The starting design is a 112-residue nanobody modelled against 6-carboxy-5,6,7,8-tetrahydropterin synthase from Bacillota, leaning on it mainly through CDR2 and the adjoining framework.

Target sequence: MFEIAVKTRFAAAHFLSGYKGPCASLHGHTWQVEVTFKGQNLDHSGMLLDFKEVKEKVRNIVDELDHVNLNDLTPFQKGGEDNPTAENLARYIYRRLKLEFSAHEPFVKITAVRVWESPDASASYLEE

Starting nanobody: EVQLVESGGGLVQAGGSLRLSCVASGITIEKKLMAWYRQPPGNERDWVATIVGDLTYYADSVKGRFTVSRDNAKNTLYLQMNSLEPEDTATYYCWDQRRRIWGQGTLVTVSS

Numbering is sequential along each chain, not by an antibody scheme. In CDR2, Thr50 hydrogen-bonds to target Thr74, while Val52, Leu55 and Tyr57 cover a patch including target Pro75, Tyr92, Arg96 and Leu99. Framework Lys63 forms a salt bridge with target Glu81, and Gln97 of CDR3 rests on target Leu73. All structures and outcomes here come from computational prediction of the interface, not from measurement.

## Step 1: positions 33 and 57

Glutamine goes in place of Leu33, which grazes target Glu64, Tyr92 and Arg96, and leucine in place of Tyr57, which lies against target Thr74, Pro75 and Tyr92. We'd expect this variant to bind far more weakly than the starting design, our first incumbent (the best design so far). No reliable pose emerges; lost nonpolar surface at either site may be responsible.

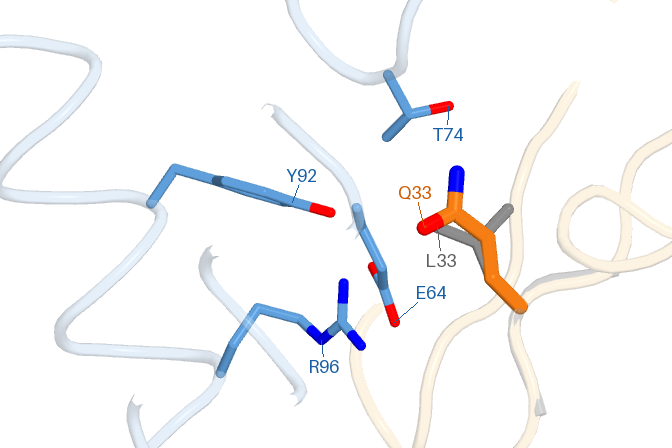
Glutamine (orange) in place of Leu33 (gray), overlaid on the earlier pose, with target Glu64, Tyr92 and Arg96 in blue. In every panel, a dashed line is a polar contact in that particular model; a bond that most other predictions lack is treated as absent in the text.

## Step 2: position 55

Threonine goes in place of Leu55, which contacts target Arg95, Arg96 and Leu99. This binder is predicted to bind much more weakly than the incumbent. Its placement is uncertain, but a short, polar side chain probably covers those long target side chains poorly.

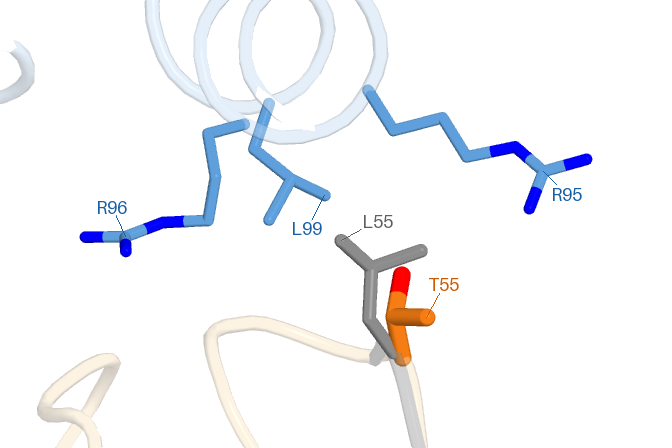
Threonine in place of Leu55, overlaid on the earlier pose beside target Arg95, Arg96 and Leu99.

## Step 3: positions 54 and 100

Asparagine goes in place of Asp54 and phenylalanine in place of Arg100; the originals only brush target Leu99 and Val68, respectively. Compared with the incumbent, the variant shows a large loss of predicted affinity. It has no dependable pose, and such light contacts do not explain why.

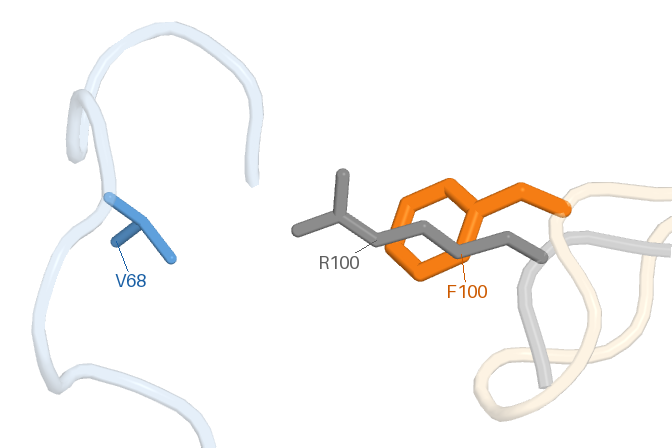
Phenylalanine in place of Arg100, overlaid on the earlier pose near target Val68.

## Step 4: position 100

Threonine goes in place of Arg100, at the edge of target Val68. The prediction is that binding is sharply down. With no trustworthy pose the reason stays open, but this arginine apparently matters more than its slight contact suggests.

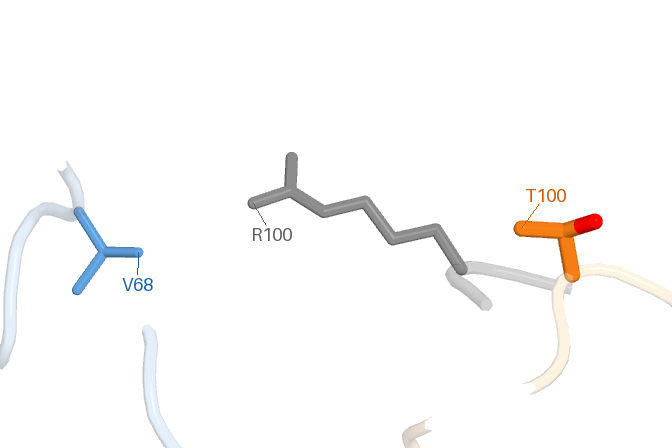
Threonine in place of Arg100, with target Val68.

## Step 5: positions 50 and 55

Alanine goes in place of Thr50, the hydrogen-bond partner of target Thr74, and valine in place of Leu55, which meets target Arg95, Arg96 and Leu99. In the model, the pair appears to impair binding severely. No convincing complex forms; the missing hydroxyl, the shorter reach at 55, or both could be responsible.

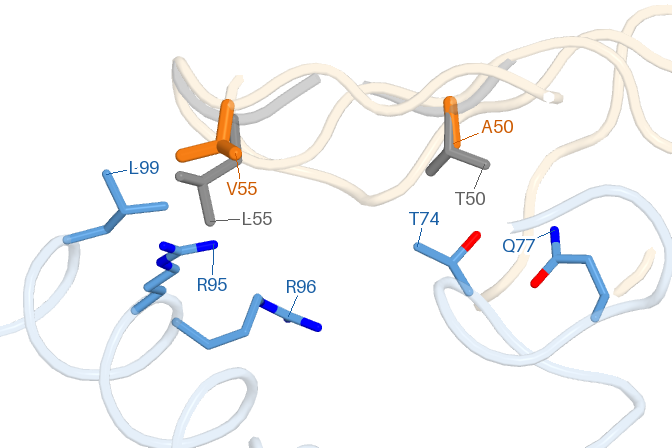
Alanine in place of Thr50 and valine in place of Leu55, overlaid on the earlier pose with target Thr74, Arg96 and Leu99.

## Step 6: positions 33 and 57

Phenylalanine goes in place of Leu33, loosely touching target Glu64, Tyr92 and Arg96, and tryptophan in place of Tyr57, seated on target Thr74, Pro75 and Tyr92. Computed binding is tighter, and both substitutions enter the incumbent.

Phe33 presses against target Glu64, Leu73 and Pro75, and Trp57 covers target Thr74 and Pro75. Binder Lys32 gains a salt bridge to target Glu100 and Val52 reaches target Tyr92, while Gln97 leaves target Leu73. Broad rings plausibly suit the leucine and proline of this target loop, though neither substitution can be credited alone.

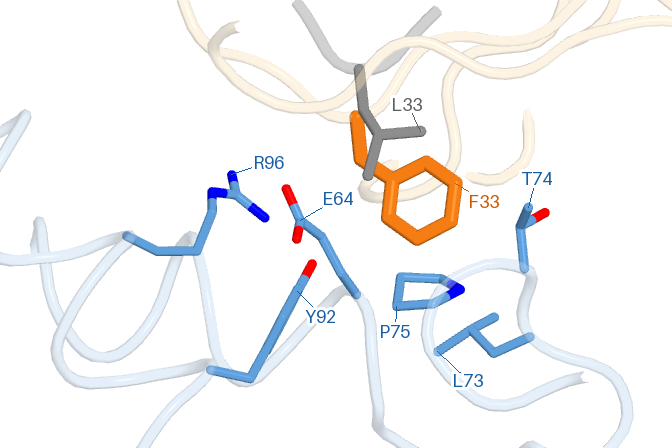
Phenylalanine in place of Leu33, with target Glu64, Leu73 and Pro75.

## Step 7: position 32

Arginine goes in place of Lys32, which pairs with target Glu100. We'd expect stronger binding than the incumbent's, so arginine is kept.

Arg32 actually gives up that salt bridge and merely skims target Arg96, and Phe33 leaves target Glu64. Binder Arg98 moves its salt bridge from target Asp63 to Glu64 and now hydrogen-bonds to the backbone of target Asn60, although it nears the like-charged target Arg96. The benefit may therefore be indirect.

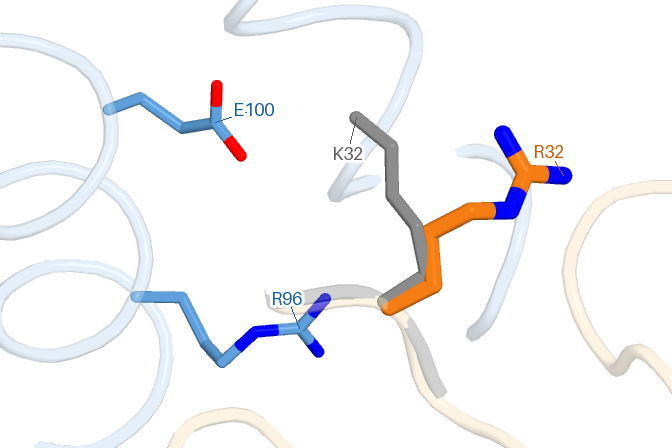
Arginine in place of Lys32, with target Arg96 and Glu100.

## Step 8: position 98

Tyrosine goes in place of Arg98, which engages target Asn60 and Glu64. This binder is predicted to bind far more weakly than the incumbent. Tyr98 still touches both residues and hydrogen-bonds to Asn60, but cannot form the salt bridge, suggesting that positive charge matters here.

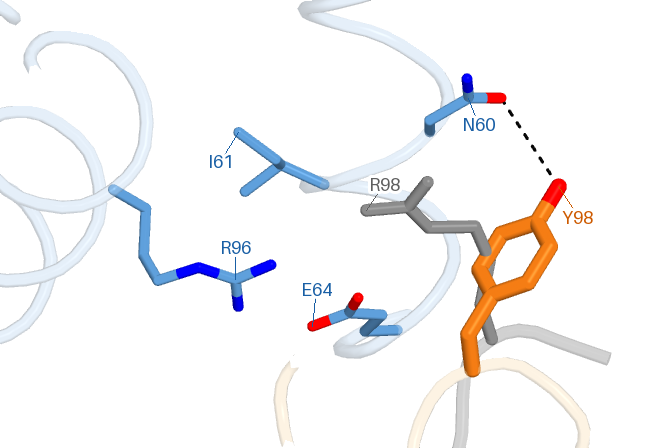
Tyrosine in place of Arg98, with target Asn60 and Glu64.

## Step 9: positions 52 and 53

Tryptophan goes in place of Val52, nestled against target Tyr92 and Arg96, and methionine in place of Gly53, which grazes target Leu99. Relative to the incumbent, modelled affinity falls steeply. The binder finds no settled position, perhaps because the added bulk does not fit against the helix.

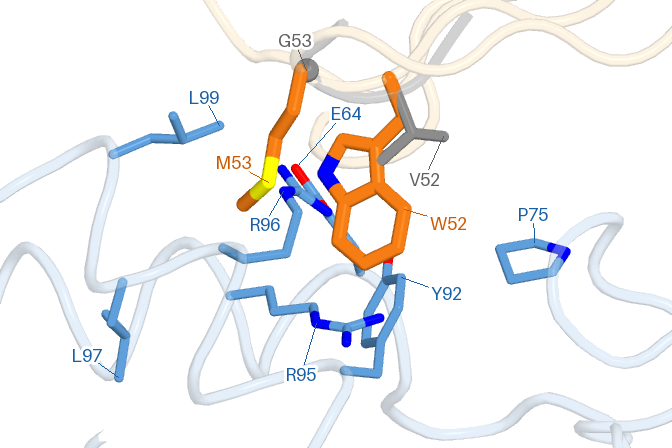
Tryptophan in place of Val52 and methionine in place of Gly53, overlaid on the earlier pose with target Tyr92, Arg96 and Leu99.

## Step 10: positions 97 and 98

Histidine goes in place of Gln97, which hydrogen-bonds to the backbone of target Glu64, and asparagine in place of Arg98, that glutamate's charge partner. The computed call is that binding is far down. His97 preserves glutamine's contacts, but Asn98 scarcely reaches the target, and binder Arg100 loses its hydrogen bonds to the backbone of target Asp63 and Asp66. Given step 8, losing Arg98 likely contributes.

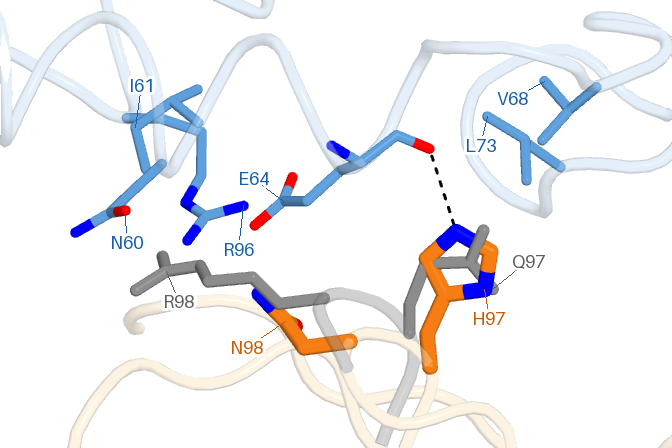
Histidine in place of Gln97 and asparagine in place of Arg98, with target Asn60 and Glu64.

## Step 11: positions 33 and 100

Tyrosine goes in place of Phe33, resting on target Leu73 and Pro75, and leucine in place of Arg100, bonded to the target backbone at Asp63 and Asp66. Together they appear to impair modelled binding greatly. No credible pose results. Leucine cannot supply arginine's hydrogen bonds, but the tyrosine may also cost something.

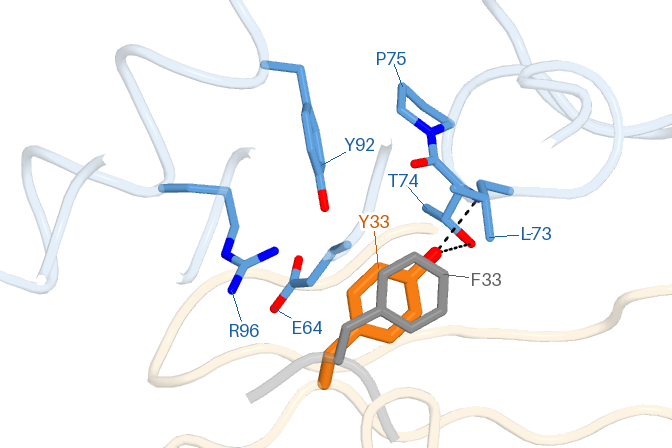
Tyrosine in place of Phe33, with target Leu73, Thr74 and Pro75.

## Step 12: position 32

Histidine goes in place of Arg32, which hardly contacts target Arg96. Computed binding is much weaker, and the pose is unresolved. Contacts do not explain this, though lysine and arginine share a length and charge that histidine largely lacks.

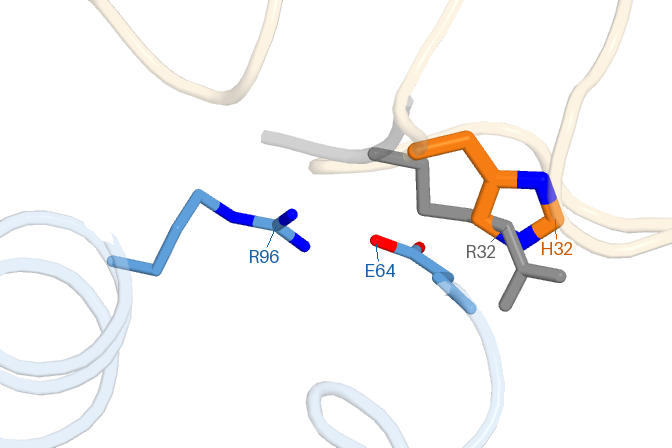
Histidine in place of Arg32, with target Glu64 and Arg96.

## Step 13: positions 33 and 57

Leucine returns in place of Phe33 and tyrosine in place of Trp57, replacing the rings that span target Leu73 to Pro75. We'd expect far weaker binding than the incumbent's. The variant cannot be placed reliably, which supports the value of the aromatic pair without separating its members.

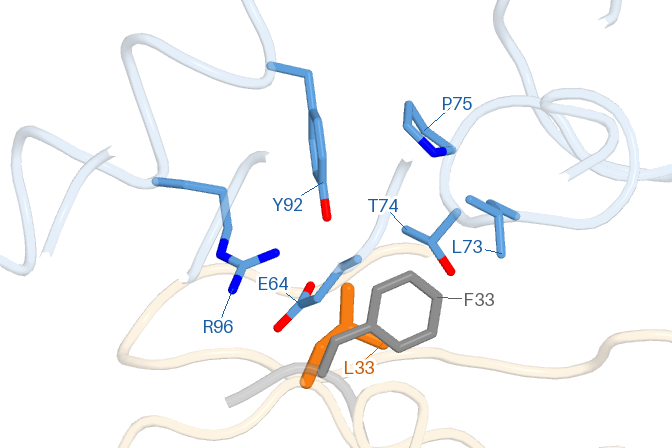
Leucine in place of Phe33, with target Leu73 and Pro75.

## Step 14: positions 33 and 97

Tyrosine goes in place of Phe33, on target Leu73 and Pro75, and tryptophan in place of Gln97, on target Glu64. This binder is predicted to bind much more weakly than the incumbent.

Tyr33 hydrogen-bonds to target Thr74 but leaves Pro75, while Trp97 keeps glutamine's contacts and adds target Val68 and Leu73. Binder Lys31 trades hydrogen bonds with target Arg96 and Leu99 for a salt bridge to Glu100, and Val52 leaves target Tyr92. The new contacts apparently fail to repay those displaced.

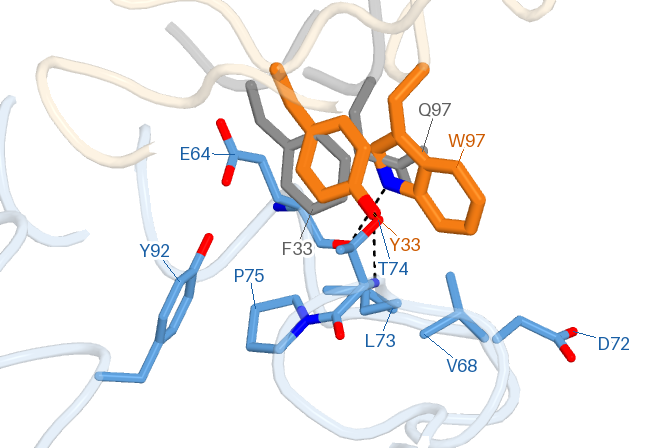
Tyrosine in place of Phe33 and tryptophan in place of Gln97, with target Glu64, Val68, Leu73 and Thr74.

## Step 15: positions 98 and 100

Tyrosine goes in place of Arg98, which holds target Asn60 and Glu64, and glutamate in place of Arg100, which holds the backbone of target Asp63 and Asp66. Against the incumbent, predicted affinity drops greatly. No pose is dependable; removing both positive charges and adding a negative one probably disfavors this acidic stretch.

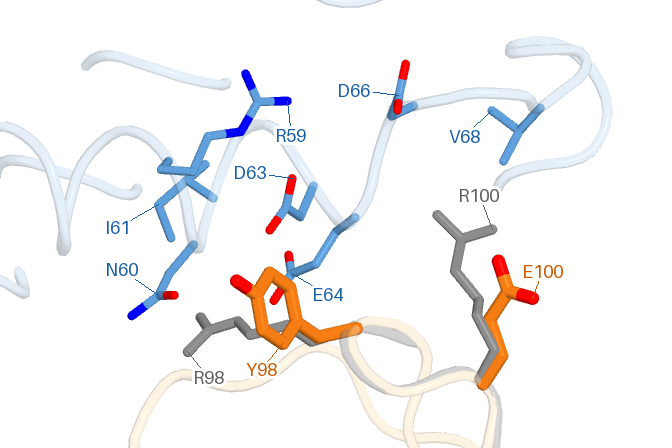
Tyrosine in place of Arg98 and glutamate in place of Arg100, overlaid on the earlier pose with target Asp63, Glu64 and Asp66.

## Step 16: position 50

Serine goes in place of Thr50, which touches and hydrogen-bonds to target Thr74. Predicted binding is about flat, so the incumbent keeps threonine. Ser50 retains both interactions, and binder Asp54 settles against target Leu99. Threonine's methyl group seems dispensable.

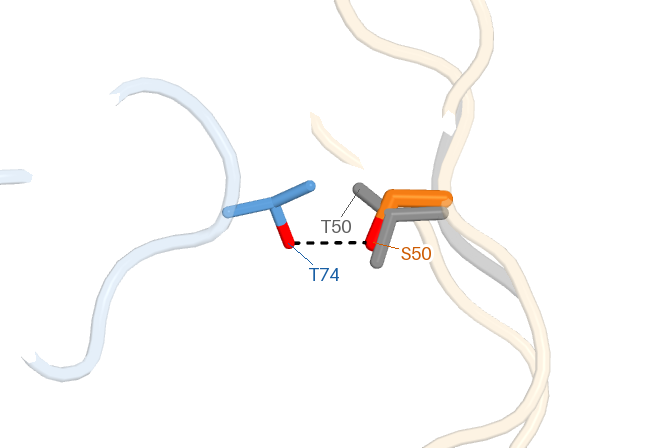
Serine in place of Thr50, with target Thr74.

## Step 17: positions 31 and 53

Asparagine goes in place of Lys31, which hydrogen-bonds to target Arg96 and Leu99, and alanine in place of Gly53, just touching target Leu99. The pair appears to improve modelled binding, and both join the incumbent. Asn31 keeps its backbone bond to target Arg96 and its packing against Leu99, but loses the bond to that leucine's backbone; Ala53 remains marginal. These contacts do not explain the gain.

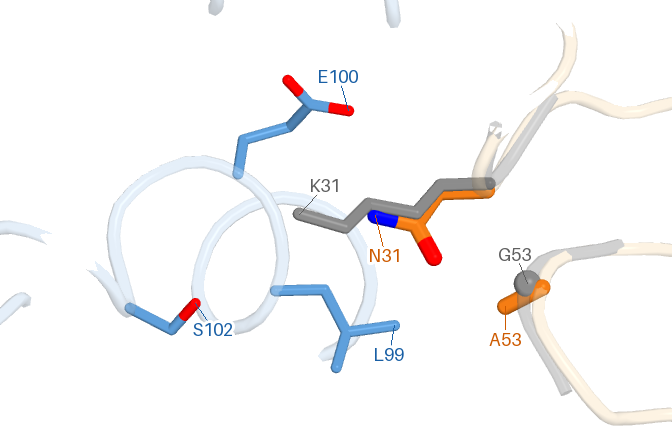
Asparagine in place of Lys31 and alanine in place of Gly53, with target Leu99 and Glu100.

## Step 18: positions 33 and 34

Valine goes in place of Phe33, on target Leu73 and Pro75, and leucine in place of Met34, which has no consistent target contact. Computed binding is far weaker. Val33 reaches only target Pro75 and the binder shifts: its Ala35 and Tyr37 meet target Thr74 as its Trp47 and Trp57 leave that residue, and Gln97 loses its hydrogen bond. The ring may have held the pose, though position 34 could contribute.

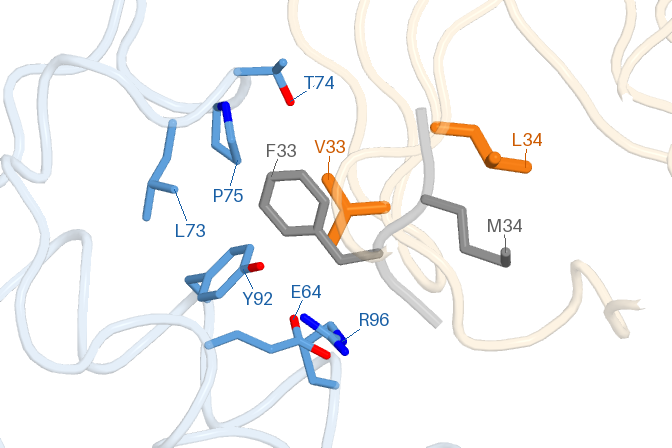
Valine in place of Phe33 and leucine in place of Met34, with target Leu73, Thr74 and Pro75.

## What this target favors

The best design is the incumbent from step 17, predicted to bind far better than the start. It carries the new residues Asn31, Arg32, Phe33, Ala53 and Trp57.

Final nanobody: EVQLVESGGGLVQAGGSLRLSCVASGITIENRFMAWYRQPPGNERDWVATIVADLTWYADSVKGRFTVSRDNAKNTLYLQMNSLEPEDTATYYCWDQRRRIWGQGTLVTVSS

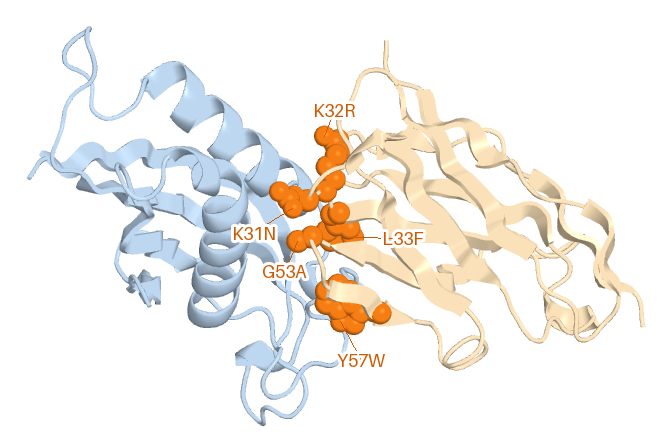
The final complex, with the target pale blue, the binder pale orange and side chains that differ from the start as orange spheres.

Over the target loop from Leu73 to Pro75, the predictions favor binder Phe33 and Trp57 together, supported by Trp47 and a small hydroxyl-bearing residue at 50. Along the acidic target stretch from Asn60 to Asp66, they favor binder Arg98 for its salt bridge, with Gln97 and Arg100 donating hydrogen bonds to the target backbone. At the target helix bearing Tyr92, Arg96 and Leu99, they favor the binder's compact Val52 and its Asn31 and Ala53 pair. They also favor binder Arg32 and Leu55, although neither is a main contact in the final complex.

The predictions disfavor tyrosine at binder position 98, threonine at 55 or 100, and histidine at 32. On the less direct evidence of paired substitutions, they also discourage bulk at 52 and 53, and shrinking Phe33 or adding a hydroxyl to it.